# Tuning a nanobody against SsrA-binding protein

The target is SsrA-binding protein from Gammaproteobacteria.

Target sequence: MSQTKSSTIALNRRARHEFFIEERFEAGLSLLGWEVKSLRAGKCNLTDAYVLLKNNEAWVIGVHIQPLIAASTHVIADPTRTRKLLLRAREIDRLFGEVKQKGHTCIPLAMYWSGGRAKIEIALVKGKQLHDKRDAEKDRDWKREKARVMRNRG

Starting nanobody, numbered sequentially along the chain: DVQLVESGGGLVQAGGSLGLSCAASGTISRINAMGWYRQAPGKQREMVATSISGSSLSYADSAKGRFTISRDNAKNTVYLQMNSLKPEDTAVYYCNYEEYSRFSPQYDYWGQGTQVTVSS

Every structure, gain, loss and tie below is a computational estimate, not a measurement.

## Step 1: CDR2 and CDR3

Problem: Would I52→T + R102→T likely compromise the binder's hold on the target?

Solution: Yes, the predicted hold is far weaker. In the starting design, CDR2's I52 rests against target L52, W59 and T82. CDR3's R102 forms a salt bridge with target E18 and touches F19, D48 and Y50. Threonine offers less hydrophobic surface and no charge, so either substitution could hurt. The variant has no reliable pose, and the starting design remains the running best.

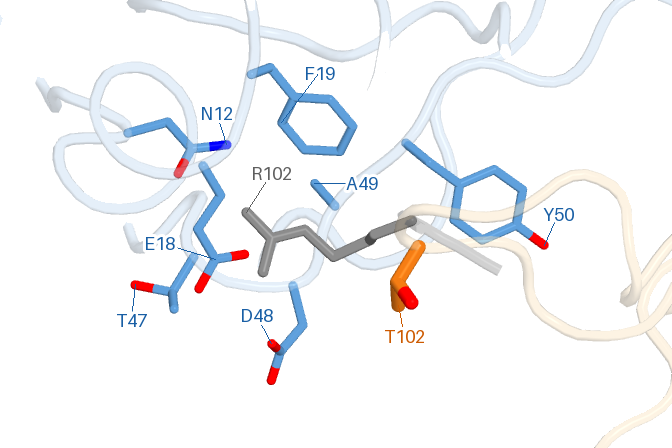
R102→T near target E18, F19, D48 and Y50, with the old side chain gray, the new one orange and target residues blue. These views use one predicted model apiece and draw its polar contacts as dashes; the text counts only contacts that most of the models share.

## Step 2: CDR3

Problem: Does Y100→F + Y107→K bring stronger binding than the running best?

Solution: Yes, predicted binding strengthens. Binder Y100 touches target Y50, L52 and I61, with a backbone hydrogen bond to Y50. In the shifted pose, phenylalanine keeps only the L52 contact. Binder position 107 makes no steady contact before or after. The contacts do not explain the gain, but both substitutions carry forward.

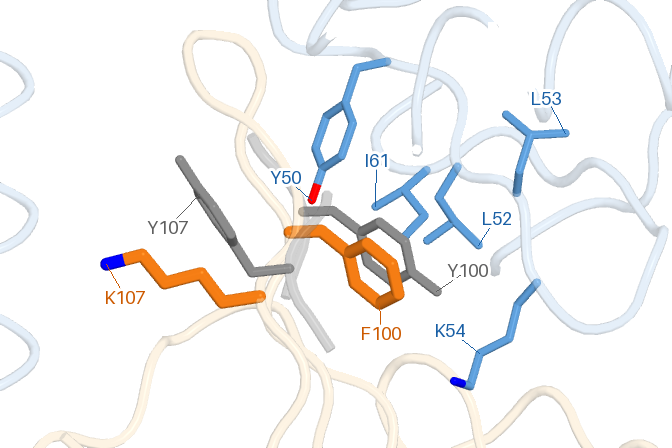
Y100→F + Y107→K, with target Y50, L52 and I61.

## Step 3: All three CDRs

Problem: Would R30→F + S53→N + S101→G + R102→Q be a gain or a loss?

Solution: Neither, according to the prediction. As the pose shifts, CDR1's F30 reaches target A147 and M150, and CDR2's N53 hydrogen-bonds to target T82. In CDR3, position 101 remains marginal, while position 102 trades a salt bridge with target D48 for hydrogen bonds to D139 and W142. The new contacts may simply offset those lost. The running best stands.

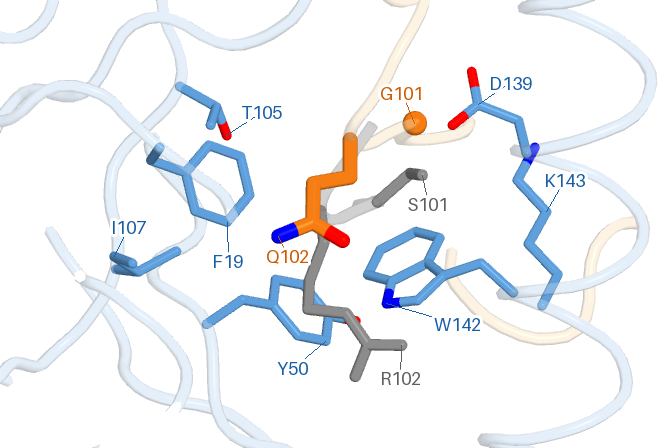
R102→Q + S101→G, with target Y50, D139 and W142.

## Step 4: CDR1 and CDR3

Problem: If we introduce R30→K + S101→G + S104→G + Q106→E, does binding go down?

Solution: No, predicted binding holds steady. Binder positions 30, 101 and 104 have little or no contact to lose. CDR3's Q106 lies against target K100, but glutamate fails to pair with that lysine. The pose moves, breaking the bonds from binder N96 to target K54 and binder E98 to target K100. New packing by the binder's F100 and F103 may compensate. Nothing is kept.

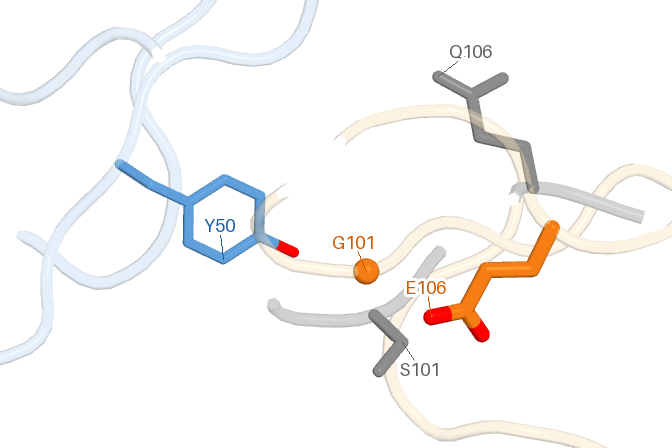
Q106→E + S101→G near target Y50, with the old binder laid onto the new pose.

## Step 5: CDR2

Problem: Would T50→Y + I52→R likely weaken the binder's grip?

Solution: Yes, the model expects a weaker grip. Binder T50 just grazes target K54 and N55, while I52 packs against target L52 and W59. Tyrosine may crowd the first site, and arginine brings a charge to a hydrophobic patch. With no dependable pose, both explanations remain guesses. The pair is dropped.

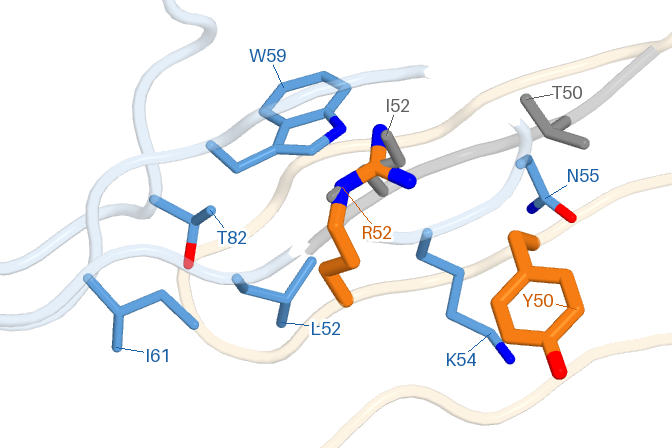
I52→R + T50→Y, with target L52, K54, N55 and W59.

## Step 6: The base and stem of CDR3

Problem: Does N96→M + F100→D improve on the running best?

Solution: No, predicted binding weakens sharply. Binder N96 hydrogen-bonds to target K54, a role methionine fills poorly. Binder F100 covers target L52, and aspartate would put a charge beside that leucine. Either mismatch could explain why the model cannot place the variant with confidence. Neither substitution survives.

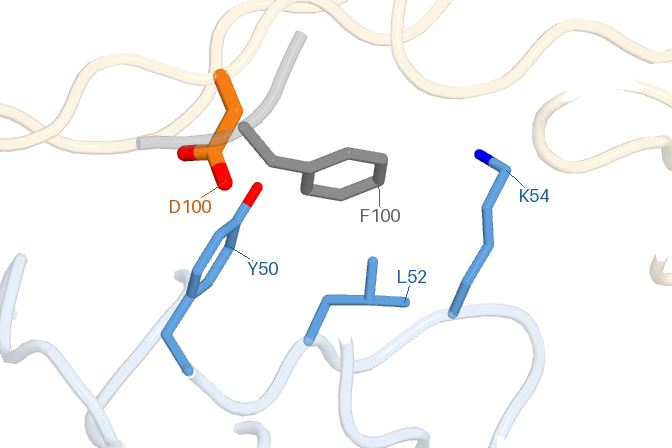
F100→D laid onto the earlier pose, near target Y50, L52 and K54.

## Step 7: CDR1

Problem: Would T27→S + A33→G help or hurt binding?

Solution: The pair is predicted to hurt. Binder T27 has no lasting target contact, while A33 sits against target K54. Glycine removes that methyl group and may loosen the loop, though the variant's pose is too uncertain to confirm this. The running best is unchanged.

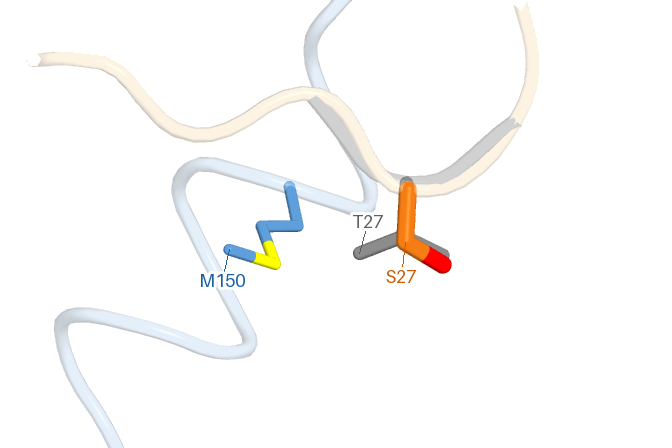
T27→S laid onto the earlier pose, near target M150.

## Step 8: CDR2 and CDR3

Problem: With I52→S + F103→Y, does binding drop?

Solution: Yes, the computed drop is large, and no trustworthy pose emerges. Serine is too small and polar to mimic CDR2's I52 against target L52 and W59. Tyrosine adds a hydroxyl to CDR3's F103, which touches target F19. The loss echoes the earlier replacements of I52, but each came with another substitution. Both are discarded.

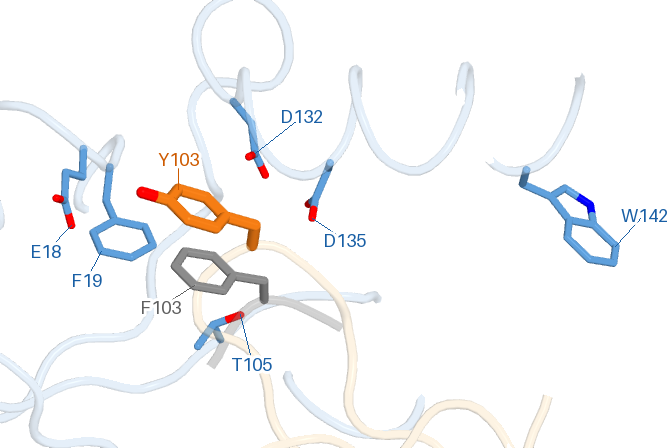
F103→Y, with target E18, F19, D132 and D135.

## Step 9: CDR3

Problem: Would P105→R + K107→R likely loosen the binder's hold?

Solution: Unlikely; the hold is predicted to tighten. Binder P105 rests on target G103, whereas arginine, a long hydrogen-bond donor, reaches the backbone of target Q101. Binder position 107 still has no steady partner. The pose also shifts, bringing binder I52 against target T82. These contacts may account for the gain, and both arginines join the running best.

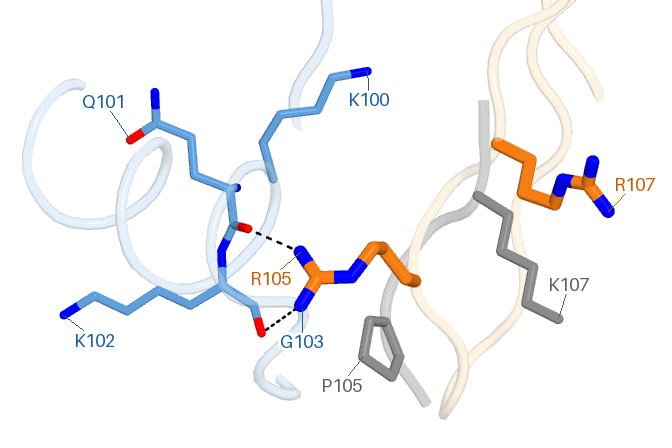
P105→R + K107→R, with target K100, Q101 and G103.

## Step 10: CDR3

Problem: Does E98→D + S104→N produce stronger binding?

Solution: Yes, far stronger in the prediction. Binder D98 keeps glutamate's salt bridges to target K54 and K100 and adds packing against K54. Binder position 104, previously without a steady contact, now meets target Y50.

The pose shifts so that CDR1's R30 and N32 also engage target Y50, while some binder contacts with target I61 and T82 disappear. The shorter acid may draw the partners together, or the cluster around Y50 may matter more. Both substitutions carry forward.

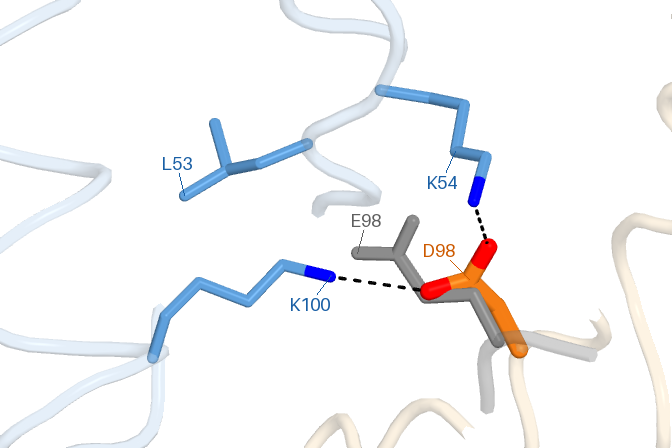
E98→D near target L53, K54 and K100, with the old binder laid onto the new pose.

## Step 11: CDR2 and CDR3

Problem: Would T50→S + I52→P + F103→I + N104→P be a gain or a loss?

Solution: A large predicted loss. All four binder positions touch the target in the running best. In CDR2, T50 hydrogen-bonds to target N55, and I52 meets W59. In CDR3, F103 lies against target H131, D132 and D135, and N104 against Y50. Two prolines could distort both loops, but the model finds no convincing pose to check. The set is dropped.

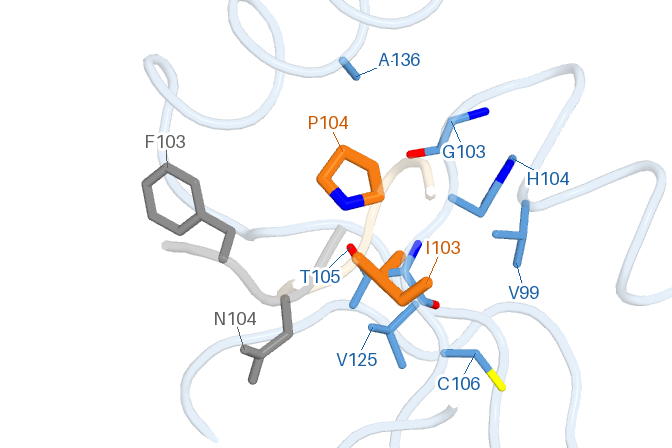
F103→I + N104→P laid onto the earlier pose, near target G103, H104 and T105.

## Step 12: All three CDRs

Problem: If we introduce R30→A + S55→G + R105→S + Y109→F, does binding fall?

Solution: Yes, predicted binding falls steeply. CDR1's position 30 loses target Y50, and CDR2's position 55 loses target T82. In CDR3, position 109 leaves target W142, while S105 touches target K100 and H104 but cannot keep arginine's salt bridge to D139. Binder N32 also leaves target Y50 as the pose moves. The losses probably add up, and the running best stands.

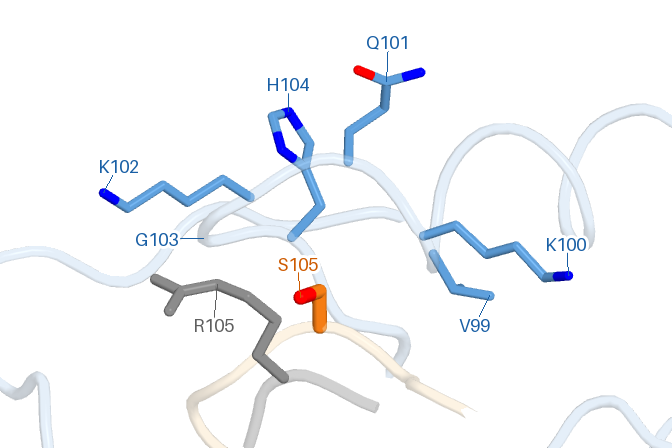
R105→S near target K100, G103 and H104, with the old binder laid onto the new pose.

## Step 13: CDR1 and CDR2

Problem: Would R30→Y + S55→T likely compromise the hold?

Solution: Yes, severely, the model suggests. CDR1's R30 hydrogen-bonds to target Y50, but tyrosine settles against target W142 and K146 instead. CDR2's position 55 swaps packing on target T82 for a hydrogen bond to its backbone. In the altered pose, binder N32 loses target Y50 and I61. CDR1's departure from Y50 may outweigh the new contacts. Neither substitution is kept.

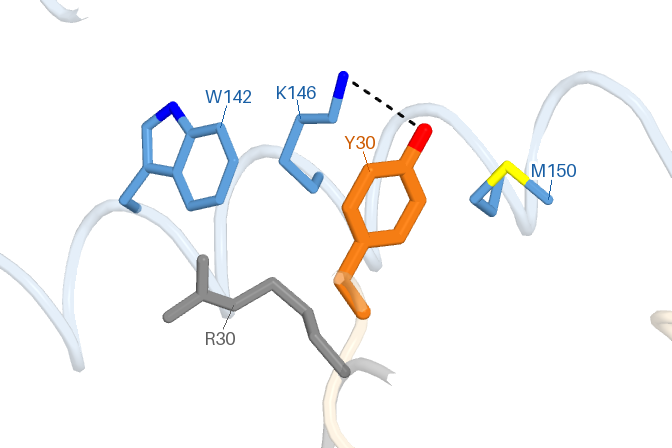
R30→Y near target W142, K146 and M150, with the old binder laid onto the new pose.

## Step 14: CDR2 and CDR3

Problem: Does G54→M + F103→I outperform the running best?

Solution: No, predicted binding is about the same. CDR2's G54 makes a backbone-to-backbone hydrogen bond with target T82. With methionine, that bond disappears, along with the T82 contacts of binder S53 and S55. CDR3's I103 keeps target D132, finds hydrophobic F19 and makes a backbone hydrogen bond to T105, which may balance the loss. The running best stays.

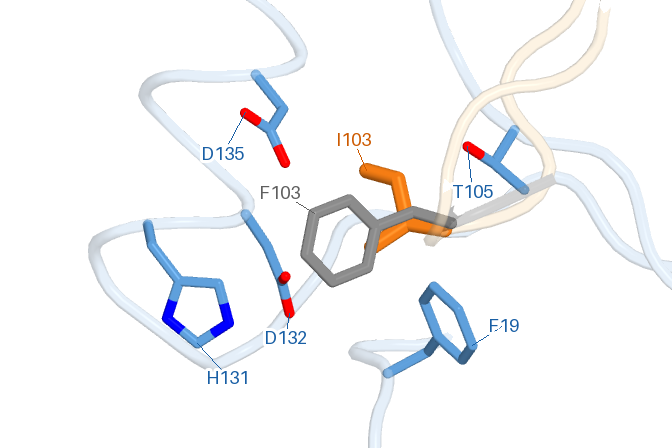
F103→I, with target F19, T105, H131 and D132.

## Step 15: All three CDRs

Problem: Would N32→R + S55→G + L57→I + F103→H help or hurt?

Solution: The set is predicted to help. CDR1's R32 keeps asparagine's hydrogen bond to target Y50 and its contact with I61, though packing on Y50 by binder positions 30 and 32 is lost. In CDR2, G55 only brushes target T82, and position 57 stays out of contact.

CDR3's H103 hydrogen-bonds to target H131, which phenylalanine's ring cannot do. Histidine plausibly suits this polar patch, although its effect is not isolated. All four carry forward.

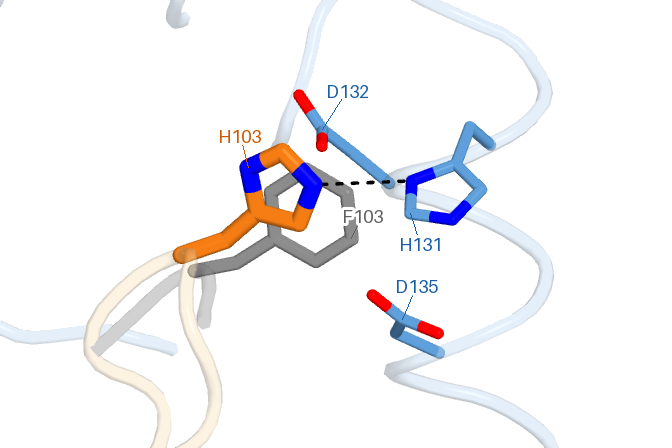
F103→H, with target H131, D132 and D135.

## Step 16: CDR2 and CDR3

Problem: With G54→L + R102→Y, does binding go down?

Solution: Yes, by a wide predicted margin. CDR2's positions 53 and 54 lose their backbone bonds to target T82. CDR3's R102 has no steady partner by now, and tyrosine finds target K138, but binder H103 leaves target H131 in the shifted pose. Giving up both sites may be the problem. The pair is discarded.

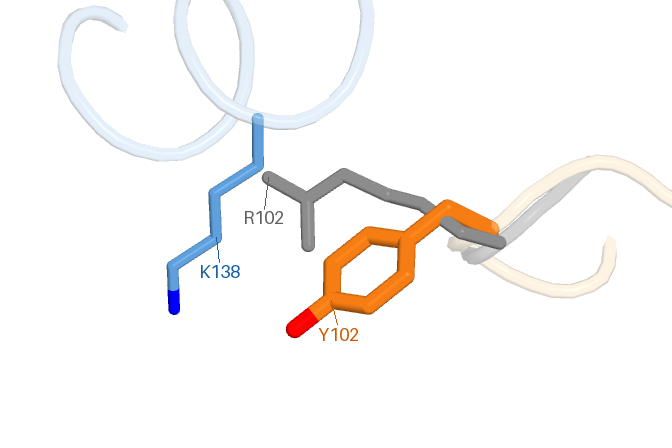
R102→Y near target K138, with the old binder laid onto the new pose.

## Step 17: CDR2 and CDR3

Problem: Would G54→T + N104→S likely weaken the grip?

Solution: Yes, the expected grip is much weaker. CDR2's T54 still hydrogen-bonds to target T82, but no longer backbone to backbone. CDR3's smaller S104 loses target Y50. The pose changes, separating binder R32 from target I61 and binder H103 from target H131. Binder R102 gains a salt bridge to target E18 but approaches the like-charged R14, apparently a poor trade. Nothing is kept.

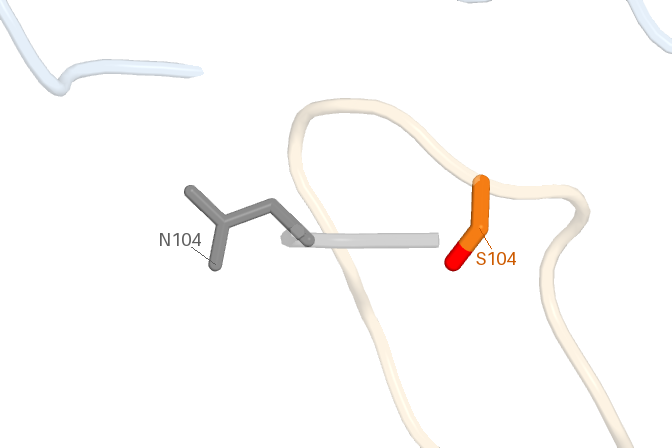
N104→S, with the old binder laid onto the new pose and no target residue close enough to draw.

## Step 18: CDR1 and CDR3

Problem: Does A33→D + D108→G bring tighter binding?

Solution: No, predicted binding is far weaker. CDR1's A33 only skims target L52, whereas aspartate packs against it and forms a salt bridge with target K54. However, CDR3's position 108 loses its salt bridge to target K100 and its backbone bond to W142. Binder D98 also releases target K100 as the pose shifts. The extra bridge to K54 apparently cannot offset these losses, so the running best stands.

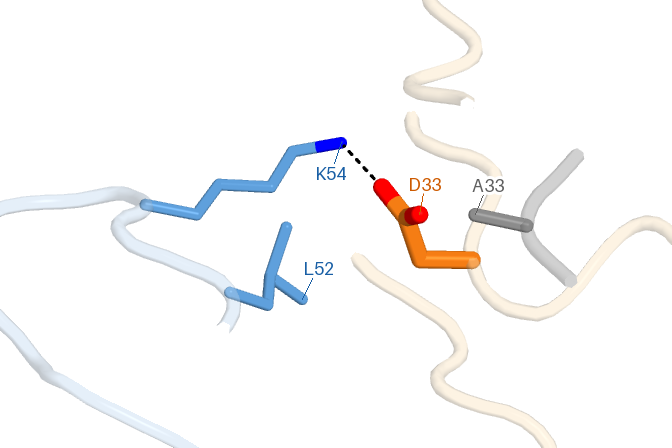
A33→D, with target L52 and K54.

## The final design

The best design comes from step 15. It has a confidently modelled interface and is predicted to bind far better than the start. It carries N32→R + S55→G + L57→I + E98→D + Y100→F + F103→H + S104→N + P105→R + Y107→R.

Final sequence: DVQLVESGGGLVQAGGSLGLSCAASGTISRIRAMGWYRQAPGKQREMVATSISGGSISYADSAKGRFTISRDNAKNTVYLQMNSLKPEDTAVYYCNYDEFSRHNRQRDYWGQGTQVTVSS

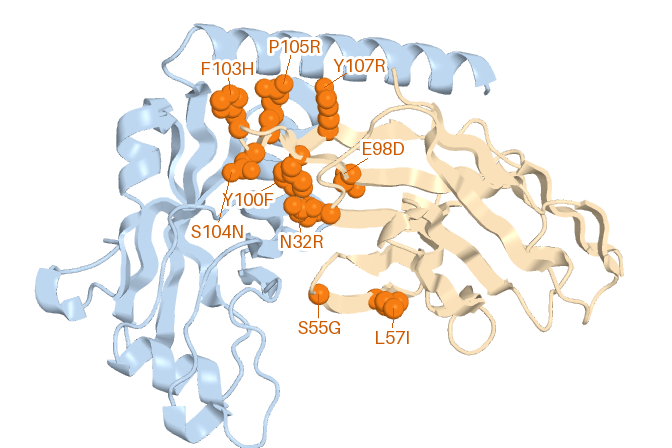
The final complex, with the target pale blue, the binder pale orange and the side chains that differ from the start shown as orange spheres.

## What this target wants

The predictions favor acidic and polar partners for target K54 and K100. Binder D98 bridges both lysines, D108 also pairs with K100, and N96 and Y37 hydrogen-bond to K54. Beside them, target N55 meets binder Y37, M47 and T50.

They also favor hydrophobic cover on the target's strands, with binder F100 over target Y50, V51 and L52, and binder I52 against target W59 and T82. Target Y50 suits polar neighbors too, here binder R32 and N104.

Elsewhere, the favored design uses the backbone of binder S53 and G54 to hold target T82. Binder H103 hydrogen-bonds to target H131, R105 pairs with target D139, and Y109 rests on target W142.

The predictions argue against polar residues or proline at binder position 52, an acid at 100, and changes that strip contacts from target Y50 or leave K100 unpaired. Replacing binder G54 gives a tie at best. Because every step combines substitutions, these preferences are inferences, and a new contact is worth judging alongside whatever the shifted pose gives up.